# Substitutions in a minibinder against FlgB

The target is the flagellar basal body rod protein FlgB from Thalassoglobus.

Target sequence: MLQFPEHIERVSVLAEVSELRHRVISHNIANVNTPGYQRLDVSFDEHLFKARRQGQASEGAAPSIVQEPGEITKMDGNNVDIDSEIGHLNQNSMVFQMYSQILSTHLNTMRRALGQ

Starting binder sequence: DDDEDLTPEERFDRRFRRELREVVEIAAAILEEEGPKGREYARELREAAEEVGKNPFSKKIQRDLLEILAEALEALGQDSLADEAREIIEEIA

Modelled complex:
Amino acid sequence: MLQFPEHIERVSVLAEVSELRHRVISHNIANVNTPGYQRLDVSFDEHLFKARRQGQASEGAAPSIVQEPGEITKMDGNNVDIDSEIGHLNQNSMVFQMYSQILSTHLNTMRRALGQ
Amino acid sequence: DDDEDLTPEERFDRRFRRELREVVEIAAAILEEEGPKGREYARELREAAEEVGKNPFSKKIQRDLLEILAEALEALGQDSLADEAREIIEEIA
Repeated sequence: MLQFPEHIERVSVLAEVSELRHRVISHNIANVNTPGYQRLDVSFDEHLFKARRQGQASEGAAPSIVQEPGEITKMDGNNVDIDSEIGHLNQNSMVFQMYSQILSTHLNTMRRALGQ
Repeated sequence: DDDEDLTPEERFDRRFRRELREVVEIAAAILEEEGPKGREYARELREAAEEVGKNPFSKKIQRDLLEILAEALEALGQDSLADEAREIIEEIA
């Protein structure tokens, strides 16, 4: 059996981050026509990278919601590009599915080992 | 860190590529423990992930990756998880 508990813990955190990112991207799409709206994203990659460099598990790193750096892309100040956000939503959904399947497969393997 | 002089789109793309590579390597490592069939699925998964990296917005290539995942899950006896992956494939269409 694979003995990488920090990998499973990291995948669990990344799945939660990806789920949060899905909600944030959906919020951006819902505000594509809201004057002055500044798109949001989830900042987590720096926390994961730092935890990996220091040899620590990433369970302690917390995601944060951030505004993207301000670029005015429309006359009303809104910076949402709908085609980009939809593309991001699809990409995020794919990696979320992969994280979820890894966790579910690991859980099923543990259940079989325990006779459940 | 001064090497983060990327546009928001470039930052998203770099993060996506890193996350995809990491999750595929974890999945491949799990599959490689399942013998020769698992090693073949791990190779296919890595190849498909490389194609996603080349074409990060292609719905077809994203679906191809998820189909390989579903086939690997069936080979592991995880039929209900394979069905869930195929439901996502239909939604990407």

Every structure and binding outcome described here is a computational prediction, not a measurement.

## 1. Leucine 20 to isoleucine

The starting design is our parent, the best design so far, and its Leu20 in helix 1 rests against the target's Val95. What happens if we change leucine 20 to isoleucine?

The mutant comes out behind in the prediction, so leucine stays. Ile20 touches target Met94 and Val95, and binder Glu19 and Val23 gain contacts, but binder Val24 loses target Met98. Isoleucine branches next to the backbone, which may suit this helix less well.

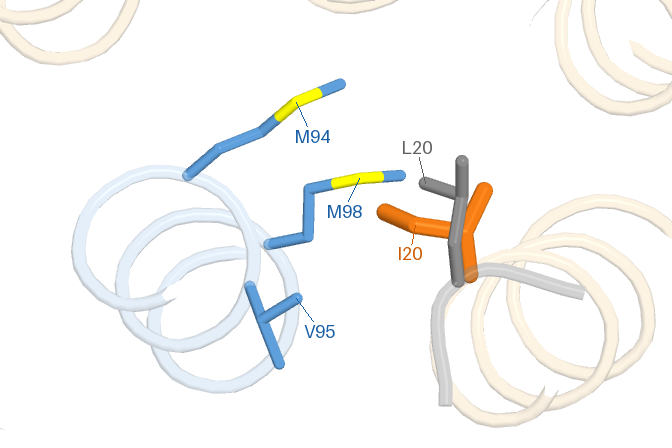
Leucine 20 to isoleucine, with the old side chain in gray, the new one in orange, and target Met94, Val95 and Met98 in blue. Here and below, any dashes link polar atoms that lie close in one sampled model; the text goes by what most predictions agree on, which may be fewer bonds.

## 2. Glutamate 84 to aspartate

Binder Glu84, in helix 4, only grazes target Gln97 and Gln101. Does shortening it to aspartate matter?

The prediction is essentially unchanged, and the parent stands. Asp84 brushes the same glutamines, so the position is probably too peripheral for the acid's length to count.

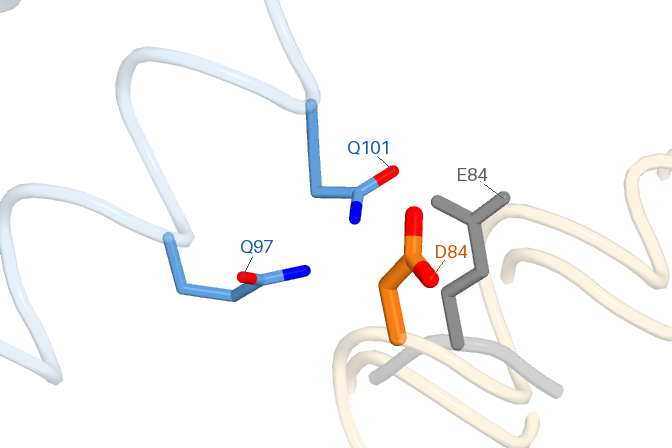
Glutamate 84 to aspartate, beside target Gln97 and Gln101.

## 3. Glutamate 19 to leucine

In helix 1, binder Glu19 forms a salt bridge with target Arg21. How does leucine fare in its place?

The substitution is predicted to destabilize the complex severely and is dropped. The model finds no reliable placement for the binder. Leucine cannot pair with a positive charge, which suggests that the salt bridge helps position the helix.

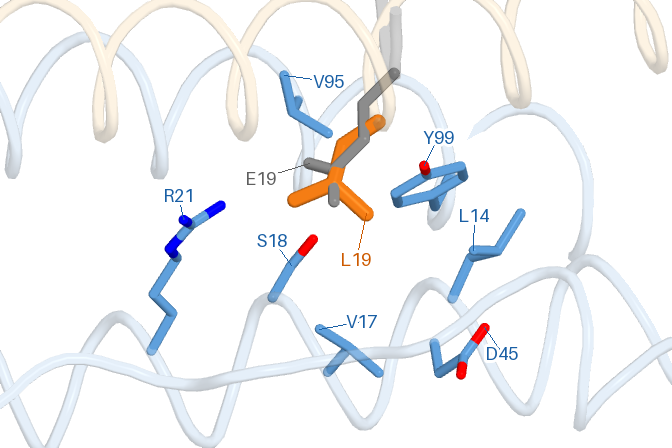
Glutamate 19 to leucine, among target residues including Leu14, Arg21, Val95 and Tyr99.

## 4. Leucine 66 to tyrosine

Binder Leu66, in helix 3, lies against target Met94. What do you expect from tyrosine here?

By the model, this mutant is far less likely to bind, and we keep the parent. No dependable arrangement of the two proteins emerges. A rigid ring with a polar tip may fit poorly where leucine meets the methionine.

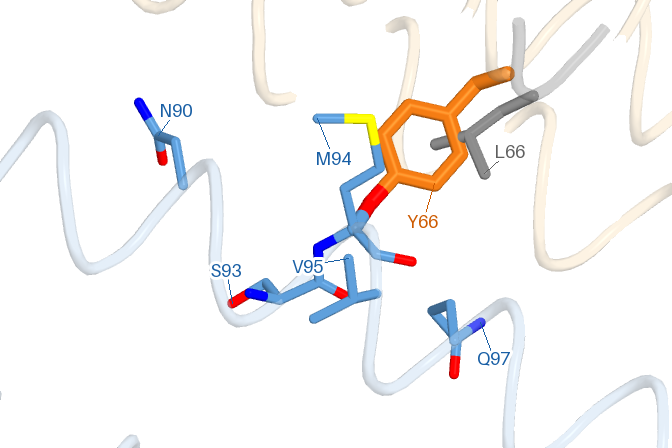
Leucine 66 to tyrosine, with target Asn90, Ser93, Met94, Val95 and Gln97.

## 5. Phenylalanine 12 to proline

The ring of binder Phe12, early in helix 1, touches target Arg21, Ile25 and His88. What follows if it becomes proline?

Mutant and parent come out about level, so the substitution is not carried forward. Pro12 touches only target His88. Binder Glu9 loses its hydrogen bond to that histidine, binder Arg11 its salt bridge to target Glu68, and binder Leu20 its contact with target Val95. The phenyl ring appears dispensable, though the contacts do not explain why these losses cost so little.

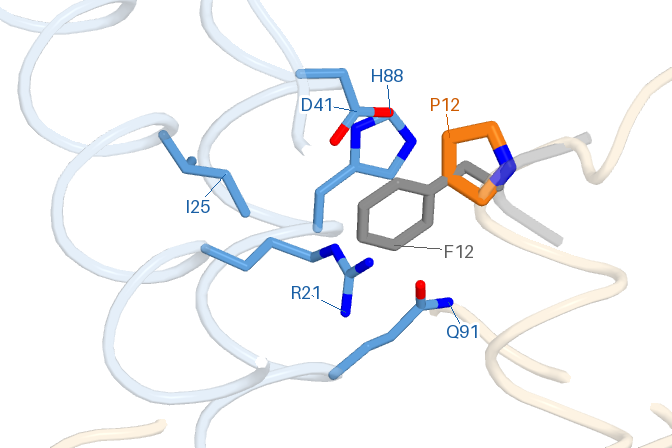
Phenylalanine 12 to proline, near target Arg21, Ile25, Asp41, His88 and Gln91.

## 6. Alanine 85 to leucine

Binder Ala85, in helix 4, scarcely reaches target Gln97 and Gln101. What does the larger leucine do?

The modelled interface improves greatly, and this mutant becomes the parent. Leu85 itself still only skims those glutamines. Elsewhere, binder Leu20 moves from target Val95 to Met94, while binder Leu45 and Val52, in helix 2, meet target Met98 and Met94 respectively. The benefit is probably indirect: leucine may adjust how the binder's helices settle around the two methionines.

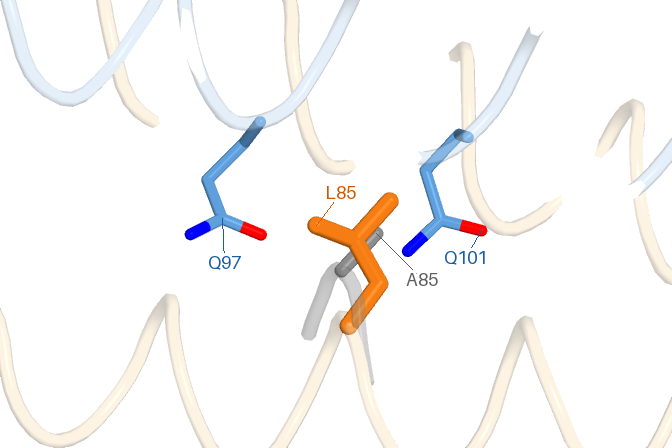
Alanine 85 to leucine, with target Gln97 and Gln101.

## 7. Leucine 65 to tyrosine

In the new parent, Leu65 of helix 3 sits against target Met98. How does the complex respond to tyrosine here?

The mutant falls far behind in the prediction and is set aside. The model cannot place it with any certainty, so there are no new contacts to read. Either the ring's bulk or its hydroxyl could be responsible.

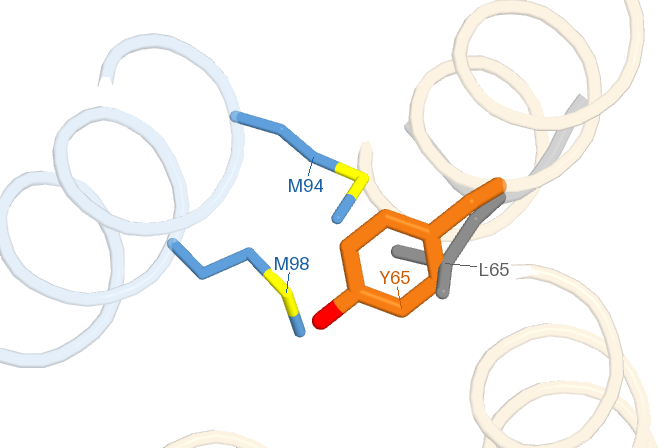
Leucine 65 to tyrosine, with the mutant overlaid on the parent's pose beside target Met94 and Met98.

## 8. Leucine 65 to phenylalanine

Take the same binder Leu65, against target Met98. What about phenylalanine, a ring without the hydroxyl?

The modelled interface deteriorates sharply, and leucine remains. Phe65 touches target Met94 and Met98, but binder Phe16 and Leu20 lose the former and binder Val24 loses the latter. Since both aromatic mutants fare badly, the ring itself likely crowds its neighbours.

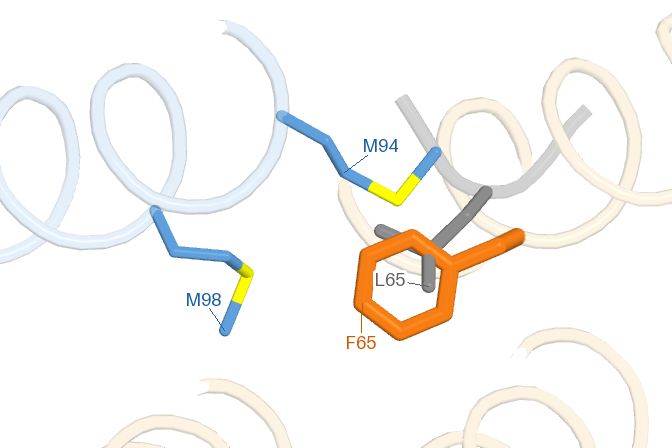
Leucine 65 to phenylalanine, next to target Met94 and Met98.

## 9. Leucine 66 to valine

Return to binder Leu66 and its contact with target Met94. What if it shrinks to valine?

Valine is predicted to destabilize the complex greatly, so the parent is retained. As with tyrosine, no trustworthy pose results. With both a larger and a smaller residue disfavored, this position seems to need leucine's reach and shape.

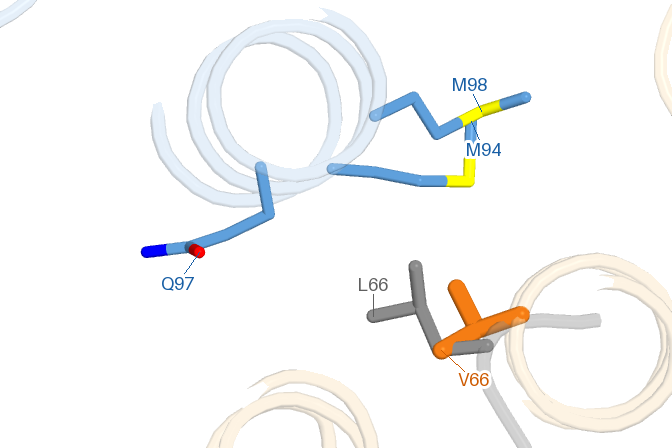
Leucine 66 to valine, with target Met94, Gln97 and Met98.

## 10. Leucine 20 to valine

Binder Leu20 now leans on target Met94. Where does a substitution to valine leave us?

The mutant is less likely to bind, by the model, and is not kept. Val20 only grazes target Val95, and binder Val24 and Leu45 lose target Met98. Binder Ile26, Ile30 and Leu65 gain target His7, Phe4 and Met94 respectively, apparently without making up the loss. Valine shares isoleucine's early branch, which may again disturb the packing around the target's Met98.

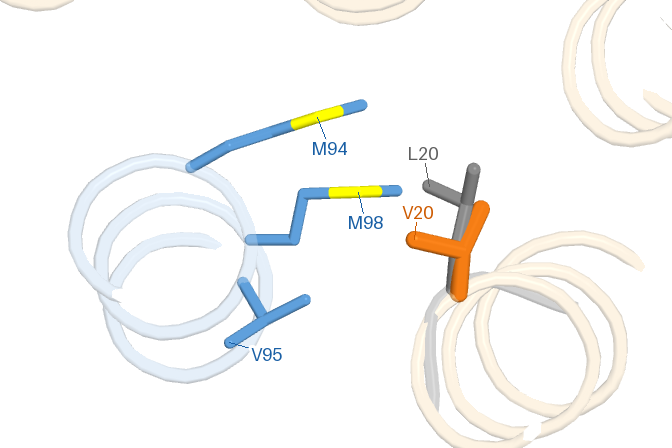
Leucine 20 to valine, near target Met94, Val95 and Met98.

## 11. Alanine 27 to glutamate

Farther along helix 1, binder Ala27 meets target Ile102. What difference does glutamate make?

The modelled interface deteriorates, so alanine stays. Glu27 still touches target Ile102, and binder Pro8 and Leu81 pick up target Pro69 and Thr105. However, binder Phe16 and Leu20 lose target Met94, and binder Leu45 loses target Met98. A longer, charged side chain on this nonpolar surface may nudge the binder off the methionines.

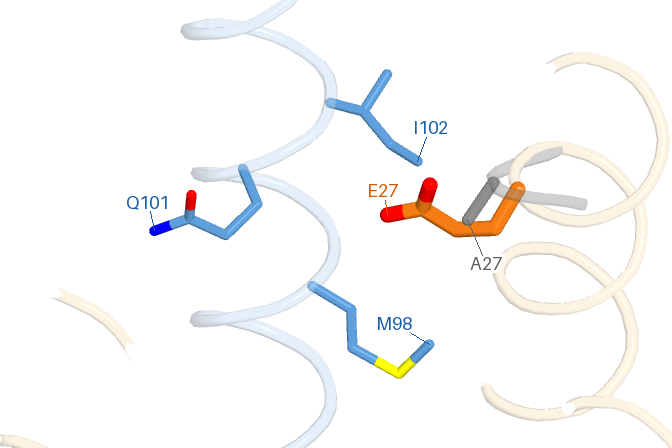
Alanine 27 to glutamate, beside target Met98, Gln101 and Ile102.

## 12. Phenylalanine 12 to histidine

Binder Phe12 still contacts target Arg21, Ile25 and His88. How does histidine compare?

It comes out ahead in the prediction, and this mutant, which also carries Leu85, becomes the parent. His12 gives up target Arg21 and Ile25, stays against His88 and forms a hydrogen bond to Gln91, while binder Leu20 eases away from target Met94. Proline shed the same ring contacts without benefit, so the new hydrogen bond plausibly supplies the gain.

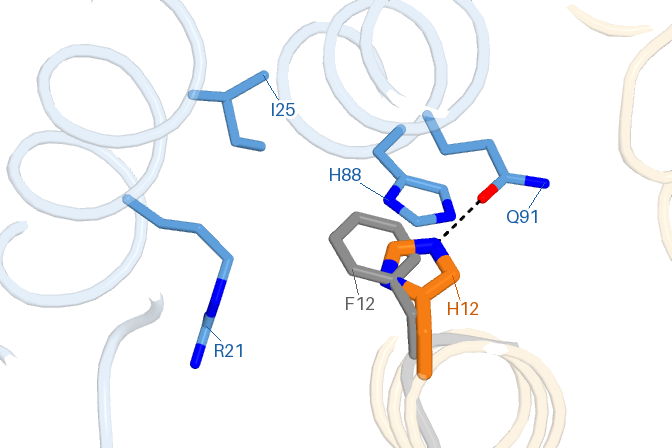
Phenylalanine 12 to histidine, with target Arg21, Ile25, His88 and Gln91.

## 13. Leucine 20 to glutamine

In this parent, Leu20 makes only glancing contact with target Met94, Val95 and Met98. What happens when it becomes glutamine?

The model rates the mutant much less likely to bind, and it is discarded. Gln20 does rest on target Met94, but binder Leu45 loses target Met98. A polar amide is probably costly in these nonpolar surroundings, where leucine may support the packing even with little direct target contact.

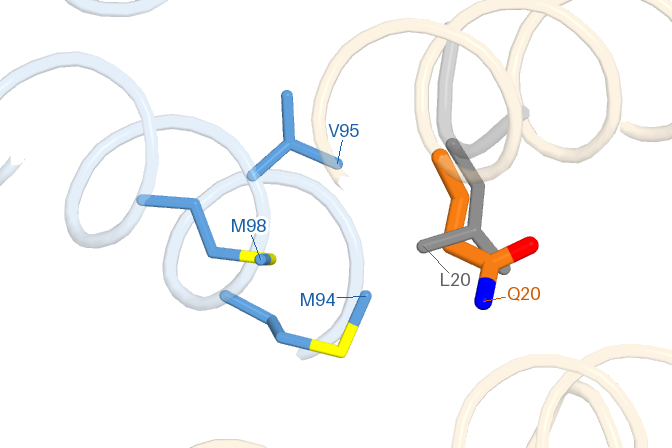
Leucine 20 to glutamine, alongside target Met94, Val95 and Met98.

## 14. Glutamine 78 to glutamate

Binder Gln78, in a loop, touches target Thr105 and forms a hydrogen bond with target Asn108. Does glutamate's charge change anything?

The prediction hardly moves, and glutamine is retained. Glu78 keeps the hydrogen bond, lies against target Asn108 instead of Thr105, and adds a salt bridge to target Arg112. That pairing may only just repay the cost of drawing the charges away from water.

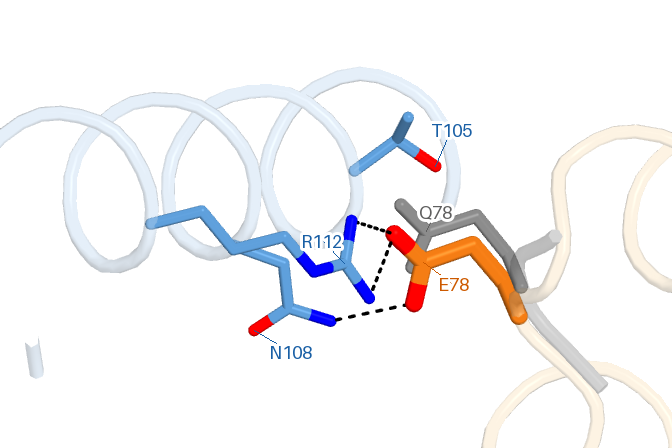
Glutamine 78 to glutamate, with target Thr105, Asn108 and Arg112.

## 15. Glutamate 22 to leucine

Binder Glu22, in helix 1, lies along target Arg10 and forms a salt bridge with it, but also sits near the like charge of target Glu46. Which way does leucine tip the balance?

The substitution is predicted to destabilize the complex strongly, so the parent stands. Leu22 still touches target Arg10, but the salt bridge is gone, and binder Glu9 and Leu45 lose their packing against target Glu71 and Met98. The attraction to arginine seems to outweigh the nearby repulsion.

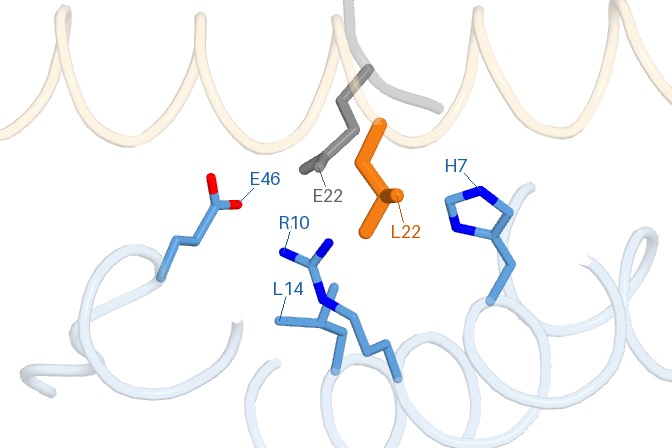
Glutamate 22 to leucine, among target His7, Arg10, Leu14 and Glu46.

## 16. Glutamate 84 to glutamine

Binder Glu84, in helix 4, now has no consistent contact with the target. What comes of neutralizing it to glutamine?

The mutant is about as likely to bind as the parent, by the model, and is not adopted. Gln84 finds no steady partner either, which again suggests a position of little consequence for the interface.

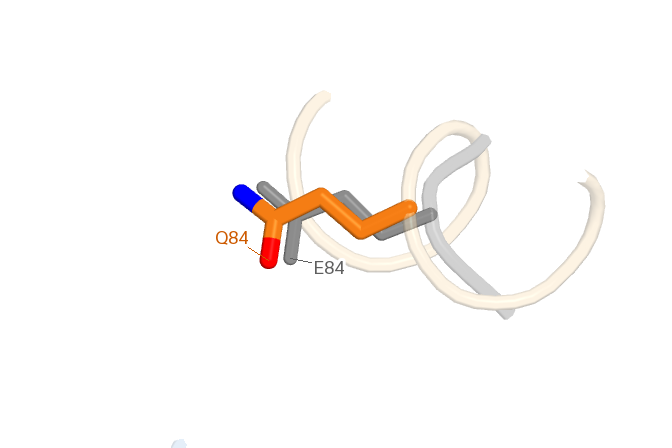
Glutamate 84 to glutamine, with no target residue near enough to be drawn.

## The resulting design and what FlgB wants

The best design is mutant 12, which combines alanine 85 to leucine with phenylalanine 12 to histidine. It comes out far ahead of the start in the prediction, and its interface is modelled with confidence.

Final binder sequence: DDDEDLTPEERHDRRFRRELREVVEIAAAILEEEGPKGREYARELREAAEEVGKNPFSKKIQRDLLEILAEALEALGQDSLADELREIIEEIA

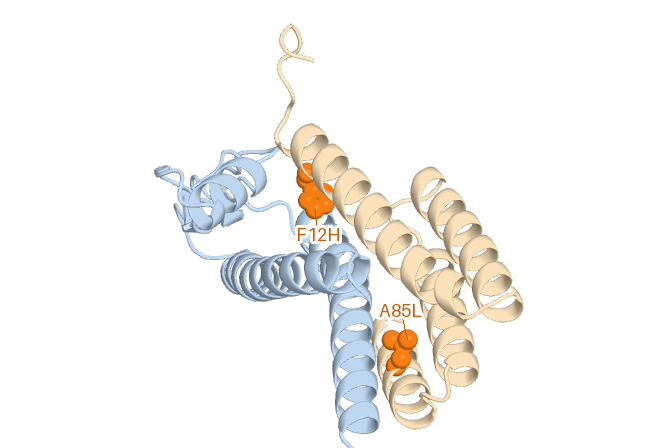
The whole final complex, with the target in pale blue, the binder in pale orange, and the changed side chains, His12 and Leu85, as orange spheres.

What, then, should a binder offer this target? The predictions favor a closely fitted nonpolar surface around target Met94 and Met98. Binder Phe16, Val52 and Leu66 meet the first, and binder Val23, Val24, Leu45, Leu65 and Leu69 meet the second. Leucine is preferred over every alternative tried at binder positions 20, 65 and 66, and over alanine at 85, where it rests against target Gln101 in the final model. Opposite target Ile102, the binder's small Ala27 is favored over glutamate.

Around that surface, the predictions favor specific polar partners: binder Glu19 and Glu22 for target Arg21 and Arg10, and binder His12 for a hydrogen bond to target Gln91. Binder positions 78 and 84 tolerate the conservative substitutions tried, and even an added salt bridge at 78 brings no clear gain.

By the model, the things to avoid in the binder are aromatic rings at 65 and 66, valine at 66, early branching or a polar amide at 20, a long acidic side chain at 27, and trading the glutamate at 19 or 22 for a nonpolar residue.